Side-chain recognition between a nanobody and the protease ATP23

A protein surface that mixes charged and nonpolar side chains poses a double problem: a binder must cover the greasy groups without stripping the charges of water and leaving them unpartnered. The surface in this case, built of helices and loops, belonged to the mitochondrial inner membrane protease ATP23 from Neoptera, and the binder was a 122-residue nanobody. All structures and binding changes described here were computational predictions, not experimental observations.

The target sequence was: MEFLFEDKPIKNEEKKTEENIKSPSKNDSGREWGYDLYPERRGKVSHSLMEIIFQGKGTEDVDKIKCERNVYKCIKQSPLVKLMLAALKSSGCTVDIRRHIACEECDIKVSGGYDPVLNQVIVCQNVAKKESIVQGVLTHEFIHMFDYCQNKLDFKNLDHLACTEIRAANLAHCSFVSAFLQGDASLFNIKEAHQNCVKTKALESVLAVRNVSKNDAIDAIERVFSKCYNDLEPIGRRIRRNSEDIFKAFKEAPYYGYDTDL

The starting nanobody was: QVQLVESGGGLVQAGGSLRLSCAASGRTDSITMVGWFRQAPGKERDIVAAINVYFGTTYYADSVKGRFTISRDNAKNTVYLQMNSLKPEDTAVYYCNALISLGPNGEYPSSWGQGTQVTVSS

The two are predicted to dock like this:
Amino acid sequence: MEFLFEDKPIKNEEKKTEENIKSPSKNDSGREWGYDLYPERRGKVSHSLMEIIFQGKGTEDVDKIKCERNVYKCIKQSPLVKLMLAALKSSGCTVDIRRHIACEECDIKVSGGYDPVLNQVIVCQNVAKKESIVQGVLTHEFIHMFDYCQNKLDFKNLDHLACTEIRAANLAHCSFVSAFLQGDASLFNIKEAHQNCVKTKALESVLAVRNVSKNDAIDAIERVFSKCYNDLEPIGRRIRRNSEDIFKAFKEAPYYGYDTDL
Amino acid sequence: QVQLVESGGGLVQAGGSLRLSCAASGRTDSITMVGWFRQAPGKERDIVAAINVYFGTTYYADSVKGRFTISRDNAKNTVYLQMNSLKPEDTAVYYCNALISLGPNGEYPSSWGQGTQVTVSS
């Protein structure tokens, strides 16, 4: 039963050290792992944390202003984002919006990211231009933050990474049947199509942040899929398109001990 | 850009077999799924079979289960449809479709081949 997400001690605030840093990215043939997608982070310094925390500083770009507005709208109005914030707070990892969420320019291939060294959710201002997309990004990246908060998550461990990416894809993205299976409501086809979406999204996310072979990433996903796919914490349910499931998850949060009155 | 070329269609007697090929070129590492569709005259295009190119999971329409097999050859960037026990109602233009990944958070646009005719005579 030693699986990726053990029961965990309560974490207090933010990360205190550089533990769980992306050691493979520092060791991978001189490449910064994952930072090719995030050009503003290429000159990493331990002291840049303060500048990143004050995300309104030094930008006059319309995209950044719009991104920050959409982030604040999601925090104020999105039941799913509010649920994630409540879960993080109840787990001892209270999010400081100014410190832990950053709008920045990214490679066109990604809409967001999570930097575990700085404990910071990245919203890609040049890609995530709609509130609905920003909500999806925040939810996805908050799942990584929650997994890191609740567990001894080691981003160097491929199984740990695969699990948090499966959970993020399952809870934040895969709410619909793939294009090949659209319109067929067969129960057995819907379940397998959903699992296929989660596996594919998780694979793409793993390959974006780790320099591993495609076969190694596939094998890791297959090893952990059943357990991580069925772990619905903290949201508690899979969200169907155009349904009340988001509001139901929010209303159910107090039963799990999450204080949604942030 | 991904380009798809179908081949292997033709005229065959009922009960016979054909093997269709879908050869992919261009940015083939972006392909996540490949499917075969068919369109009979005057009808809508229907899914026949599909395969996830990463995980090997396959899907079949009920009308072809047990008779058709989809497979892949990653070295050749080619997906095959083995069609056995063919019936006249299998007569259609068969199209290959690939779902293309634009990145971890992107949509999955598709690319279509030009189609190959399969005719099954009584």
């Amino acid at each position: 039963m030693e699986f990726l997400f053990e029961d965990k001690p309560i974490k207090n605030e933010e990360k205190k050290t550089e533990e769980n840093i992306k050691s493979p990215s520092k060791n991978d043939s001189g490449r910064e792992w994952g930072y090719d997608l995030y050009p503003e982070r290429r000159g990493k310094v331990s002291h840049s944390l303060m500048e990143i925390i004050f995300q309104g500083k030094g930008t006059e770009d319309v995209d950044k202003i719009k991104c920050e507005r959409n982030v604040y709208k999601c925090i104020k109005q999105s039941p799913l984002v509010k649920l994630m914030l409540a879960a993080l707070k109840s787990s001892g990892c209270t999010v400081d919006i100014r410190r832990h969420i950053a709008c920045e320019e990214c490679d066109i291939k990604v809409s967001g990211g999570y930097d575990p060294v700085l404990n910071q959710v990245i919203v890609c201002q040049n890609v995530a231009k709609k509130e609905s997309i920003v909500q999806g990004v925040l939810t996805h990246e908050f799942i990584h933050m929650f997994d890191y908060c609740q567990n001894k998550l080691d981003f160097k461990n491929l199984d740990h990474l695969a699990c948090t990416e499966i959970r993020a894809a399952n809870l934040a993205h895969c709410s619909f049947v793939s294009a090949f299976l659209q319109g067929d409501a067969s129960l057995f086809n819907i379940k397998e199509a959903h699992q296929n979406c989660v596996k594919t999204k998780a694979l793409e996310s793993v390959l974006a942040v780790r320099n591993v072979s495609k076969n190694d990433a596939i094998d890791a996903i297959e090893r952990v899929f059943s357990k991580c796919y069925n772990d619905l914490e903290p949201i508690g349910r899979r969200i169907r398109r155009n349904s009340e499931d988001i509001f139901k998850a929010f209303k159910e949060a107090p039963y799990y001990g999450y204080d949604t009155d942030l | 850009q991904v380009q798809l070329v179908e081949s292997g269609g033709g005229l065959v007697q009922a009960g016979g077999s054909l093997r269709l090929s879908c050869a992919a070129s261009g940015r083939t590492d972006s392909i996540t799924m490949v499917g075969w569709f068919r369109q009979a005259p005057g009808k809508e295009r229907d899914i026949v079979a599909a395969i996830n190119v990463y995980f090997g999971t396959t899907y079949y329409a009920d009308s072809v289960k047990g008779r058709f097999t989809i497979s892949r050859d990653n070295a050749k960037n080619t997906v095959y449809l083995q069609m056995n026990s063919l019936k006249p109602e299998d007569t259609a233009v068969y199209y290959c479709n690939a779902l293309i990944s634009l990145g971890p958070n992107g949509e999955y646009p598709s690319s279509w081949g030009q189609g190959t005719q399969v005719t099954v005579s009584s």

Residues were numbered sequentially along each chain, not by an antibody scheme. Each mutant was made from the best design so far, by swaps in the nanobody's binding loops, CDR1, CDR2 and CDR3.

The first swap, P104I, replaced a CDR3 proline that rested against target residues V110, E204, S205 and A208. The binder with P104I was predicted to roughly match the starting design, and proline stayed. Isoleucine kept the contacts with S205 and A208 and made a main-chain hydrogen bond to target K109, which may have offset the packing it gave up.

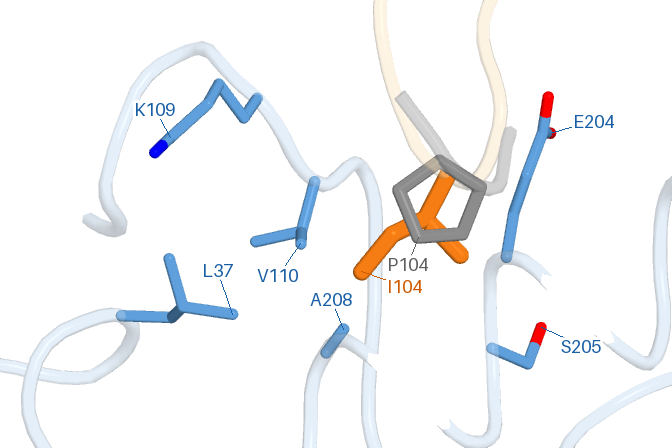
P104I is shown near target K109, V110, E204, S205 and A208, with the old side chain gray, the new one orange and target residues blue. Here and below, any dashes link polar atoms that lie close in one sampled model; some don't hold up in repeat predictions, and the text doesn't count them.

In CDR2, Y54N exchanged a tyrosine that lay against target T200, L203 and K214 for a small amide. Predicted binding improved, and the swap was carried forward. Asparagine touched target L203 and I218, while binder D29 gained a backbone hydrogen bond to K214. Target K201 also changed hydrogen-bond partners, from binder G106 to Y108. Removing the bulky ring plausibly let neighboring CDR1 reach K214.

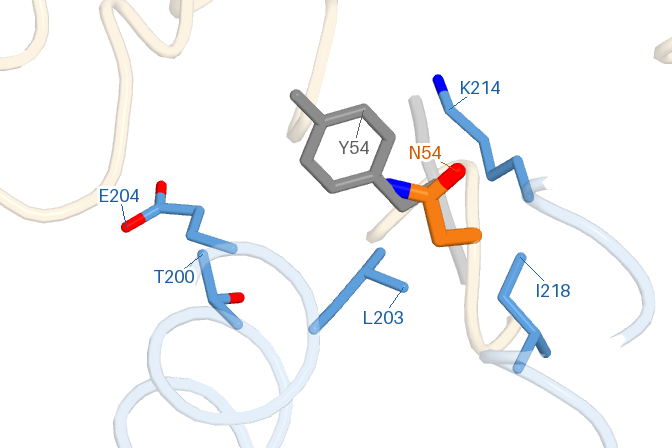
Y54N is shown with target T200, L203, K214 and I218.

Y108V removed a CDR3 tyrosine that lay along target T200, K201 and E204 and hydrogen-bonded to both charged residues. The variant's computed affinity decreased. Valine found no lasting partner, the nanobody shifted, and binder P104 moved from target E204 and A208 toward K109 and V110. A short hydrocarbon could apparently replace neither the ring's reach nor its polar bonds.

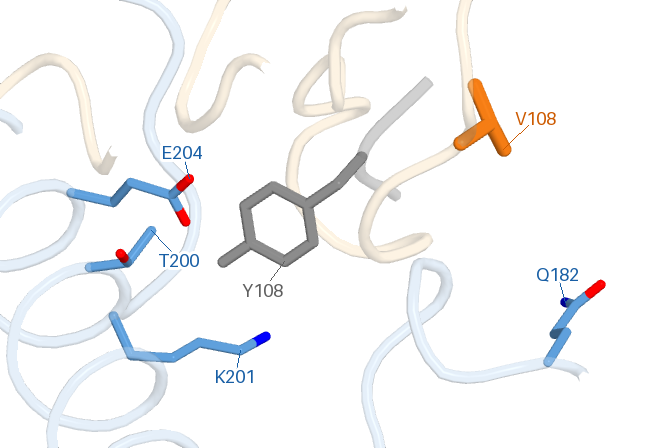
Y108V is shown with target Q182, T200, K201 and E204.

Y59W+S110R changed a CDR2 tyrosine and a CDR3 serine, neither in regular contact with the target. This mutant was expected to bind more avidly than the best design so far, and both swaps were carried forward with Y54N. Tryptophan settled against target L187, F188 and N196, arginine only grazed L181 and Q182, and binder N105 gained a main-chain hydrogen bond with target K109. The added nonpolar burial offered one explanation, but this mutant alone could not assign the credit.

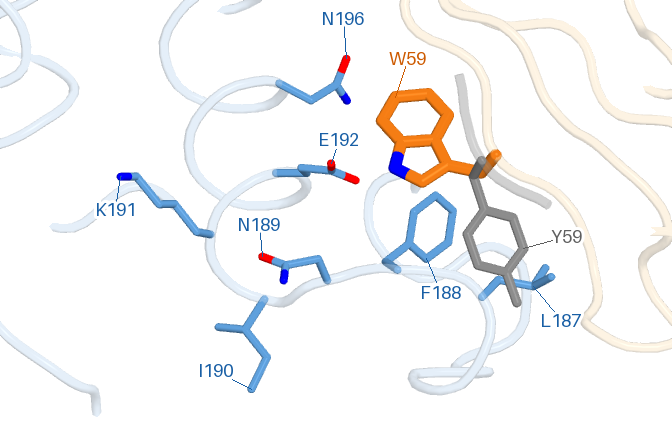
Y59W is shown with target L187, F188, E192 and N196.

W59M then put a flexible thioether in place of the indole that covered target L187, F188 and N196. In the model, it appeared to have little effect on binding, and tryptophan was retained. Methionine lay against target F188, E192, A193 and N196, suggesting that this patch did not require an aromatic partner.

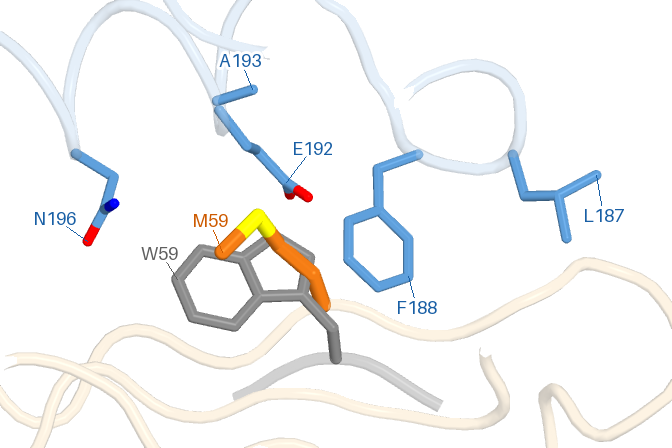
W59M is shown with target L187, F188, E192, A193 and N196.

W59S+R110G removed that same indole together with the arginine that brushed target L181 and Q182. The binder with both swaps was predicted to fall far short of the best design so far. Serine still touched target L187 and F188 and hydrogen-bonded to the L187 backbone, whereas glycine made no consistent contact. The nanobody moved, breaking the bond from its D29 to target K214 and lifting its P104 off E204 and A208. Either reduced burial at position 59 or a looser, less positive CDR3 could have been responsible.

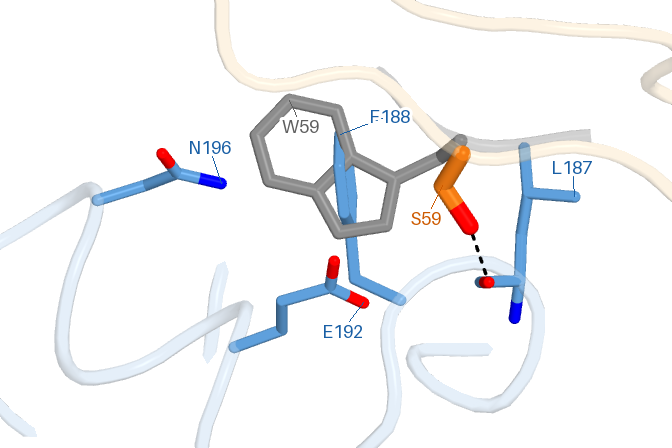
W59S is shown with target L187, F188, E192 and N196.

W59Y restored the original tyrosine where tryptophan had met target L187, F188 and N196, leaving binder R110 in place. Predicted binding held about steady, and the best design so far was unchanged. Tyrosine touched only F188, so the indole's wider footprint seemed dispensable. This pointed to S110R as a source of the earlier gain, although the arginine's faint contacts did not explain why.

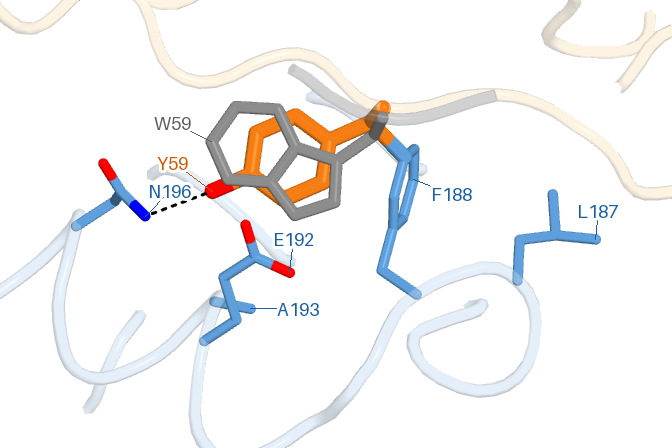
W59Y is shown with target L187, F188, E192 and N196.

F55M altered a CDR2 phenylalanine nestled among target L203, I218 and I221 and flanked by K199 and E222. The variant's predicted affinity decreased sharply. Methionine reached all of these except E222, but binder N54 lost target I218, D29 lost its bond to target K214, and P104 lost target A208. The flat, rigid ring probably seated the loop in a way that a flexible nonpolar chain could not.

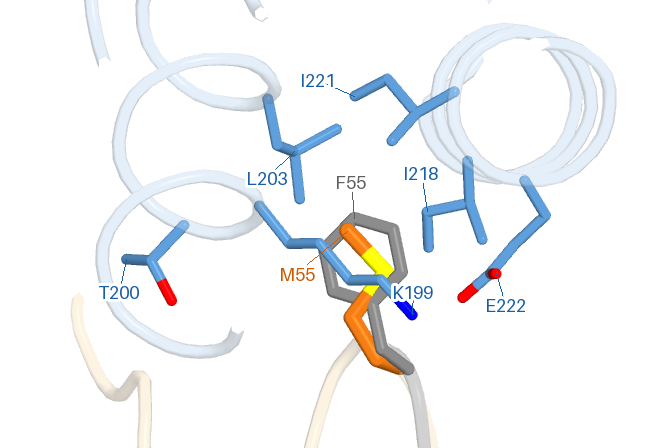
F55M is shown with target K199, L203, I218, I221 and E222.

G103I+N105D changed a CDR3 glycine that skimmed target E204 and an asparagine that lay against target K109 and V110, its backbone bonded to that of K109. The mutant was expected to bind far less avidly than the best design so far. Isoleucine pressed against E204, but binder P104 and Y108 lost their packing there, aspartate made no stable contact, and the nanobody shifted. Crowding, lost glycine flexibility or the cost of desolvating a new charge might each have contributed.

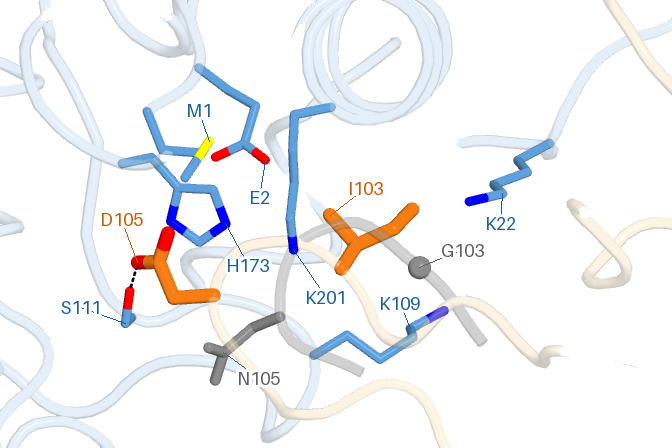
G103I+N105D is shown with target K109, S111, H173 and K201.

Y108Q put an amide in place of the tyrosine, which now packed against target F176, K201 and E204 and still hydrogen-bonded to the charged pair. The swap appeared to impair modelled binding. Glutamine made only a glancing contact with E204. As with valine, the ring's packing was gone, and hydrogen-bonding capacity on a flexible chain seemed insufficient to replace it.

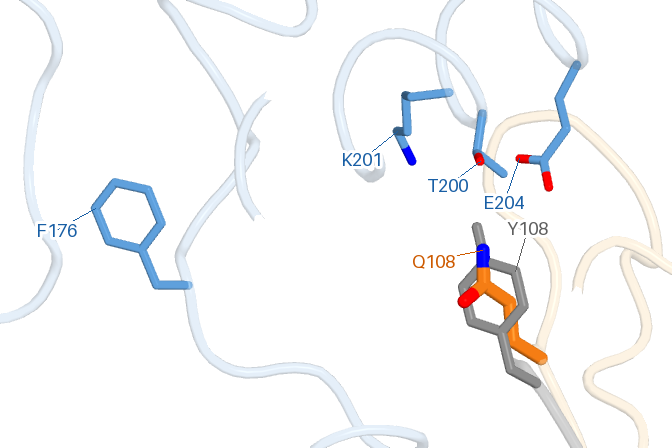
Y108Q is shown with target F176, T200, K201 and E204.

S101R replaced a small CDR3 serine that hydrogen-bonded to target E204. The binder with S101R was predicted to underperform the best design so far by a wide margin. Arginine formed a salt bridge with E204 but also brought its positive charge close to target K201. The nanobody shifted, and its D29 bond to K214 and P104 packing were lost. Repulsion and bulk together probably outweighed the new ion pair.

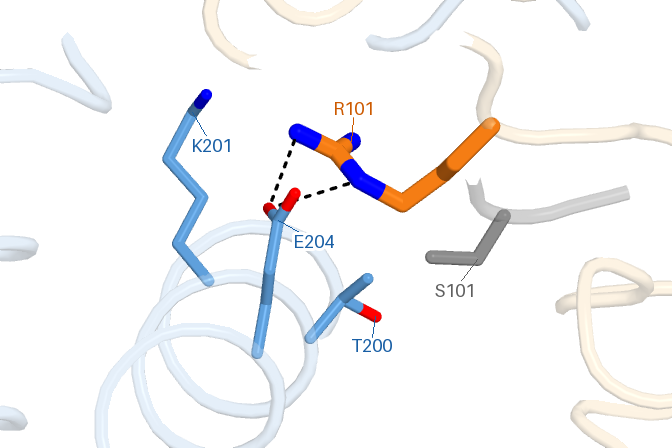
S101R is shown with target T200, K201 and E204.

L99I moved the branch point of a CDR3 side chain that leaned on target F176. Computed binding stayed about level, and leucine was kept. Isoleucine met target F180 instead, apparently trading one aromatic neighbor for another of similar value.

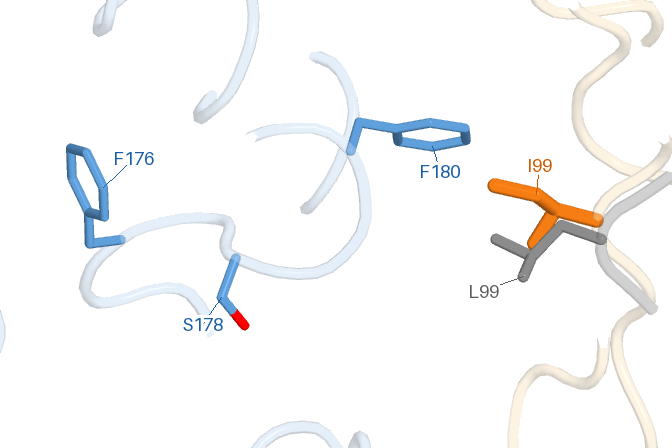
L99I is shown with target F176, S178 and F180.

Y108F deleted only the hydroxyl from the tyrosine that touched target F176 and hydrogen-bonded to K201 and E204. The variant's predicted affinity decreased. Phenylalanine kept only its packing against K201, while binder P104 left target E204 and binder N105 let go of K109. Taken with the valine and glutamine mutants, this suggested that the site favored a ring and a polar tip together.

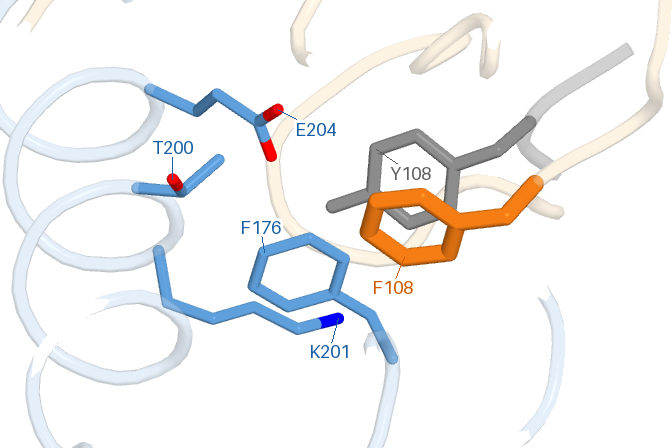
Y108F is shown with target F176, T200, K201 and E204.

N54Y returned tyrosine to the position where asparagine touched target L203 and I218. This mutant was expected to bind much less avidly than the best design so far. The ring kept both contacts and added target K214, yet binder D29 lost its backbone hydrogen bond to that lysine, and P104 came away from target E204 and A208. The larger residue seemed to gain local contact at the expense of the wider fit.

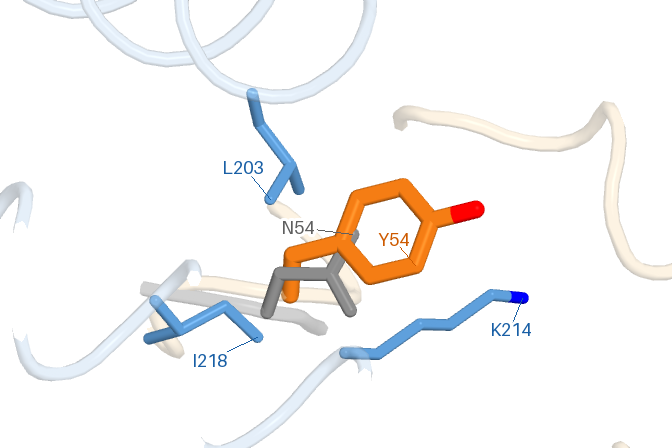
N54Y is shown with target L203, K214 and I218.

A50I+P104E changed a CDR2 alanine with no regular target partner and the proline that sat against target E204 and A208. The pair appeared to impair predicted binding severely. Isoleucine reached target F180, D184, L187 and F188, glutamate hydrogen-bonded to the backbone of target S111, and binder R110 formed a salt bridge with D184. However, binder N105 lost its hold on target K109 and V110. An acid near E204 or a wedge at position 50 might have been costly, but the effects were not separated.

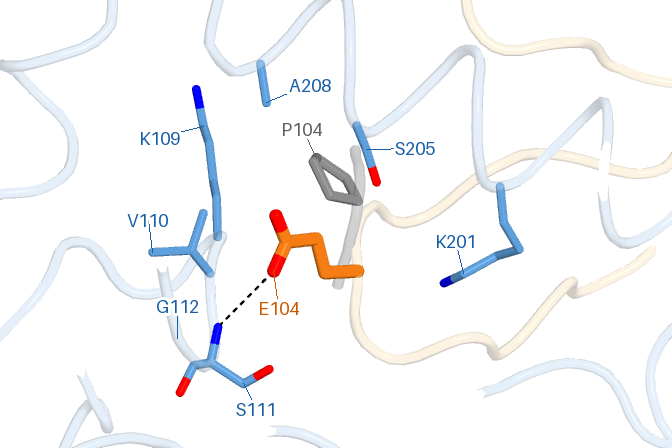
P104E is shown with target K109, V110, S111, S205 and A208.

In CDR1, M33W enlarged a methionine that touched target F176. The binder with M33W was predicted to underperform the best design so far. The indole lay against target F188 and N196 instead, and binder W59 lost N196 while binder T57 gained a hydrogen bond to it. The new ring may have abandoned a useful contact to compete for surface already covered.

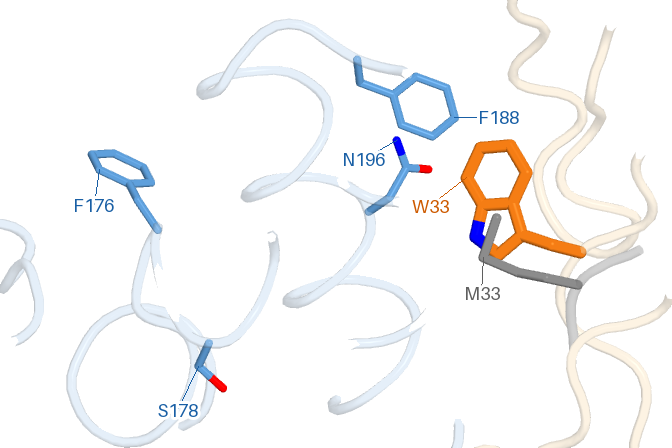
M33W is shown with target F176, S178, F188 and N196.

N54Y+W59Y restored tyrosine in place of both the asparagine beside target L203 and I218 and the tryptophan over target L187, F188 and N196. Predicted binding deteriorated greatly. Binder Y54 touched L203 and K214, Y59 touched only F188, and the nanobody shifted, losing the backbone hydrogen bonds made by its D29 and N105. Because W59Y alone had been about neutral and N54Y alone very costly, position 54 was the likely cause.

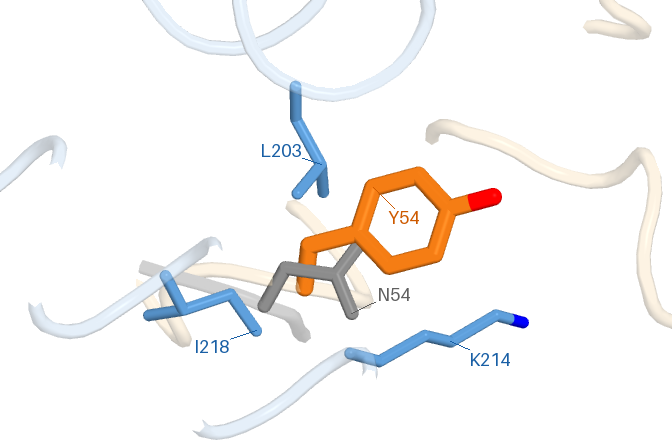
N54Y is shown in the double mutant with target L203, K214 and I218.

The best design overall carried Y54N+Y59W+S110R. It was predicted to bind far better than the starting nanobody, and its interface was modelled with confidence.

Its sequence was: QVQLVESGGGLVQAGGSLRLSCAASGRTDSITMVGWFRQAPGKERDIVAAINVNFGTTWYADSVKGRFTISRDNAKNTVYLQMNSLKPEDTAVYYCNALISLGPNGEYPRSWGQGTQVTVSS

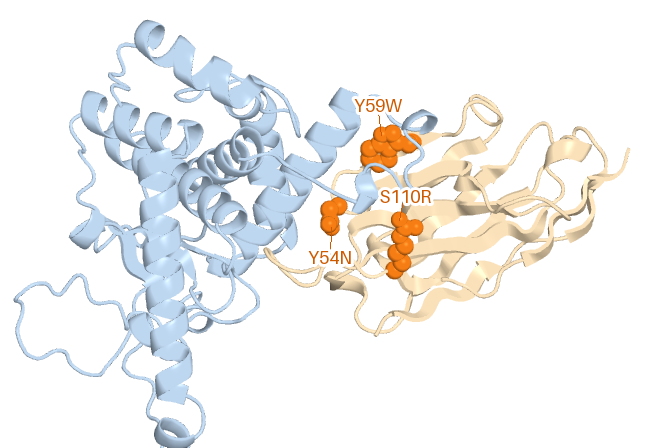
The final complex is shown with the target pale blue, the binder pale orange and the side chains that differ from the start as orange spheres.

Against this target, the predictions favored a binder anchored through both CDR2 and CDR3. In CDR2 they preferred phenylalanine at 55, filling the patch around target L203, I218 and I221, and a small asparagine at 54 that left K214 accessible to binder D29. Binder N52 hydrogen-bonded to target N196 and T200 but was never varied. In CDR3 they preferred tyrosine at 108 and serine at 101, neutral hydroxyl-bearing residues suited to the adjacent opposite charges of target K201 and E204. Arginine at binder position 110 seemed worth keeping, on indirect evidence.

There was latitude at binder position 59 for tryptophan, methionine or tyrosine, at 99 for leucine or isoleucine, and at 104 for proline or isoleucine. The predictions disfavored large rings at 33 and 54, arginine at 101, methionine at 55, and loss of either the ring or the hydroxyl at 108. Acids at 104 and 105 and added bulk at 50 and 103 were suspect, though tested only in pairs. In general, the predictions favored keeping the loops seated together over adding local contacts that disturbed their fit.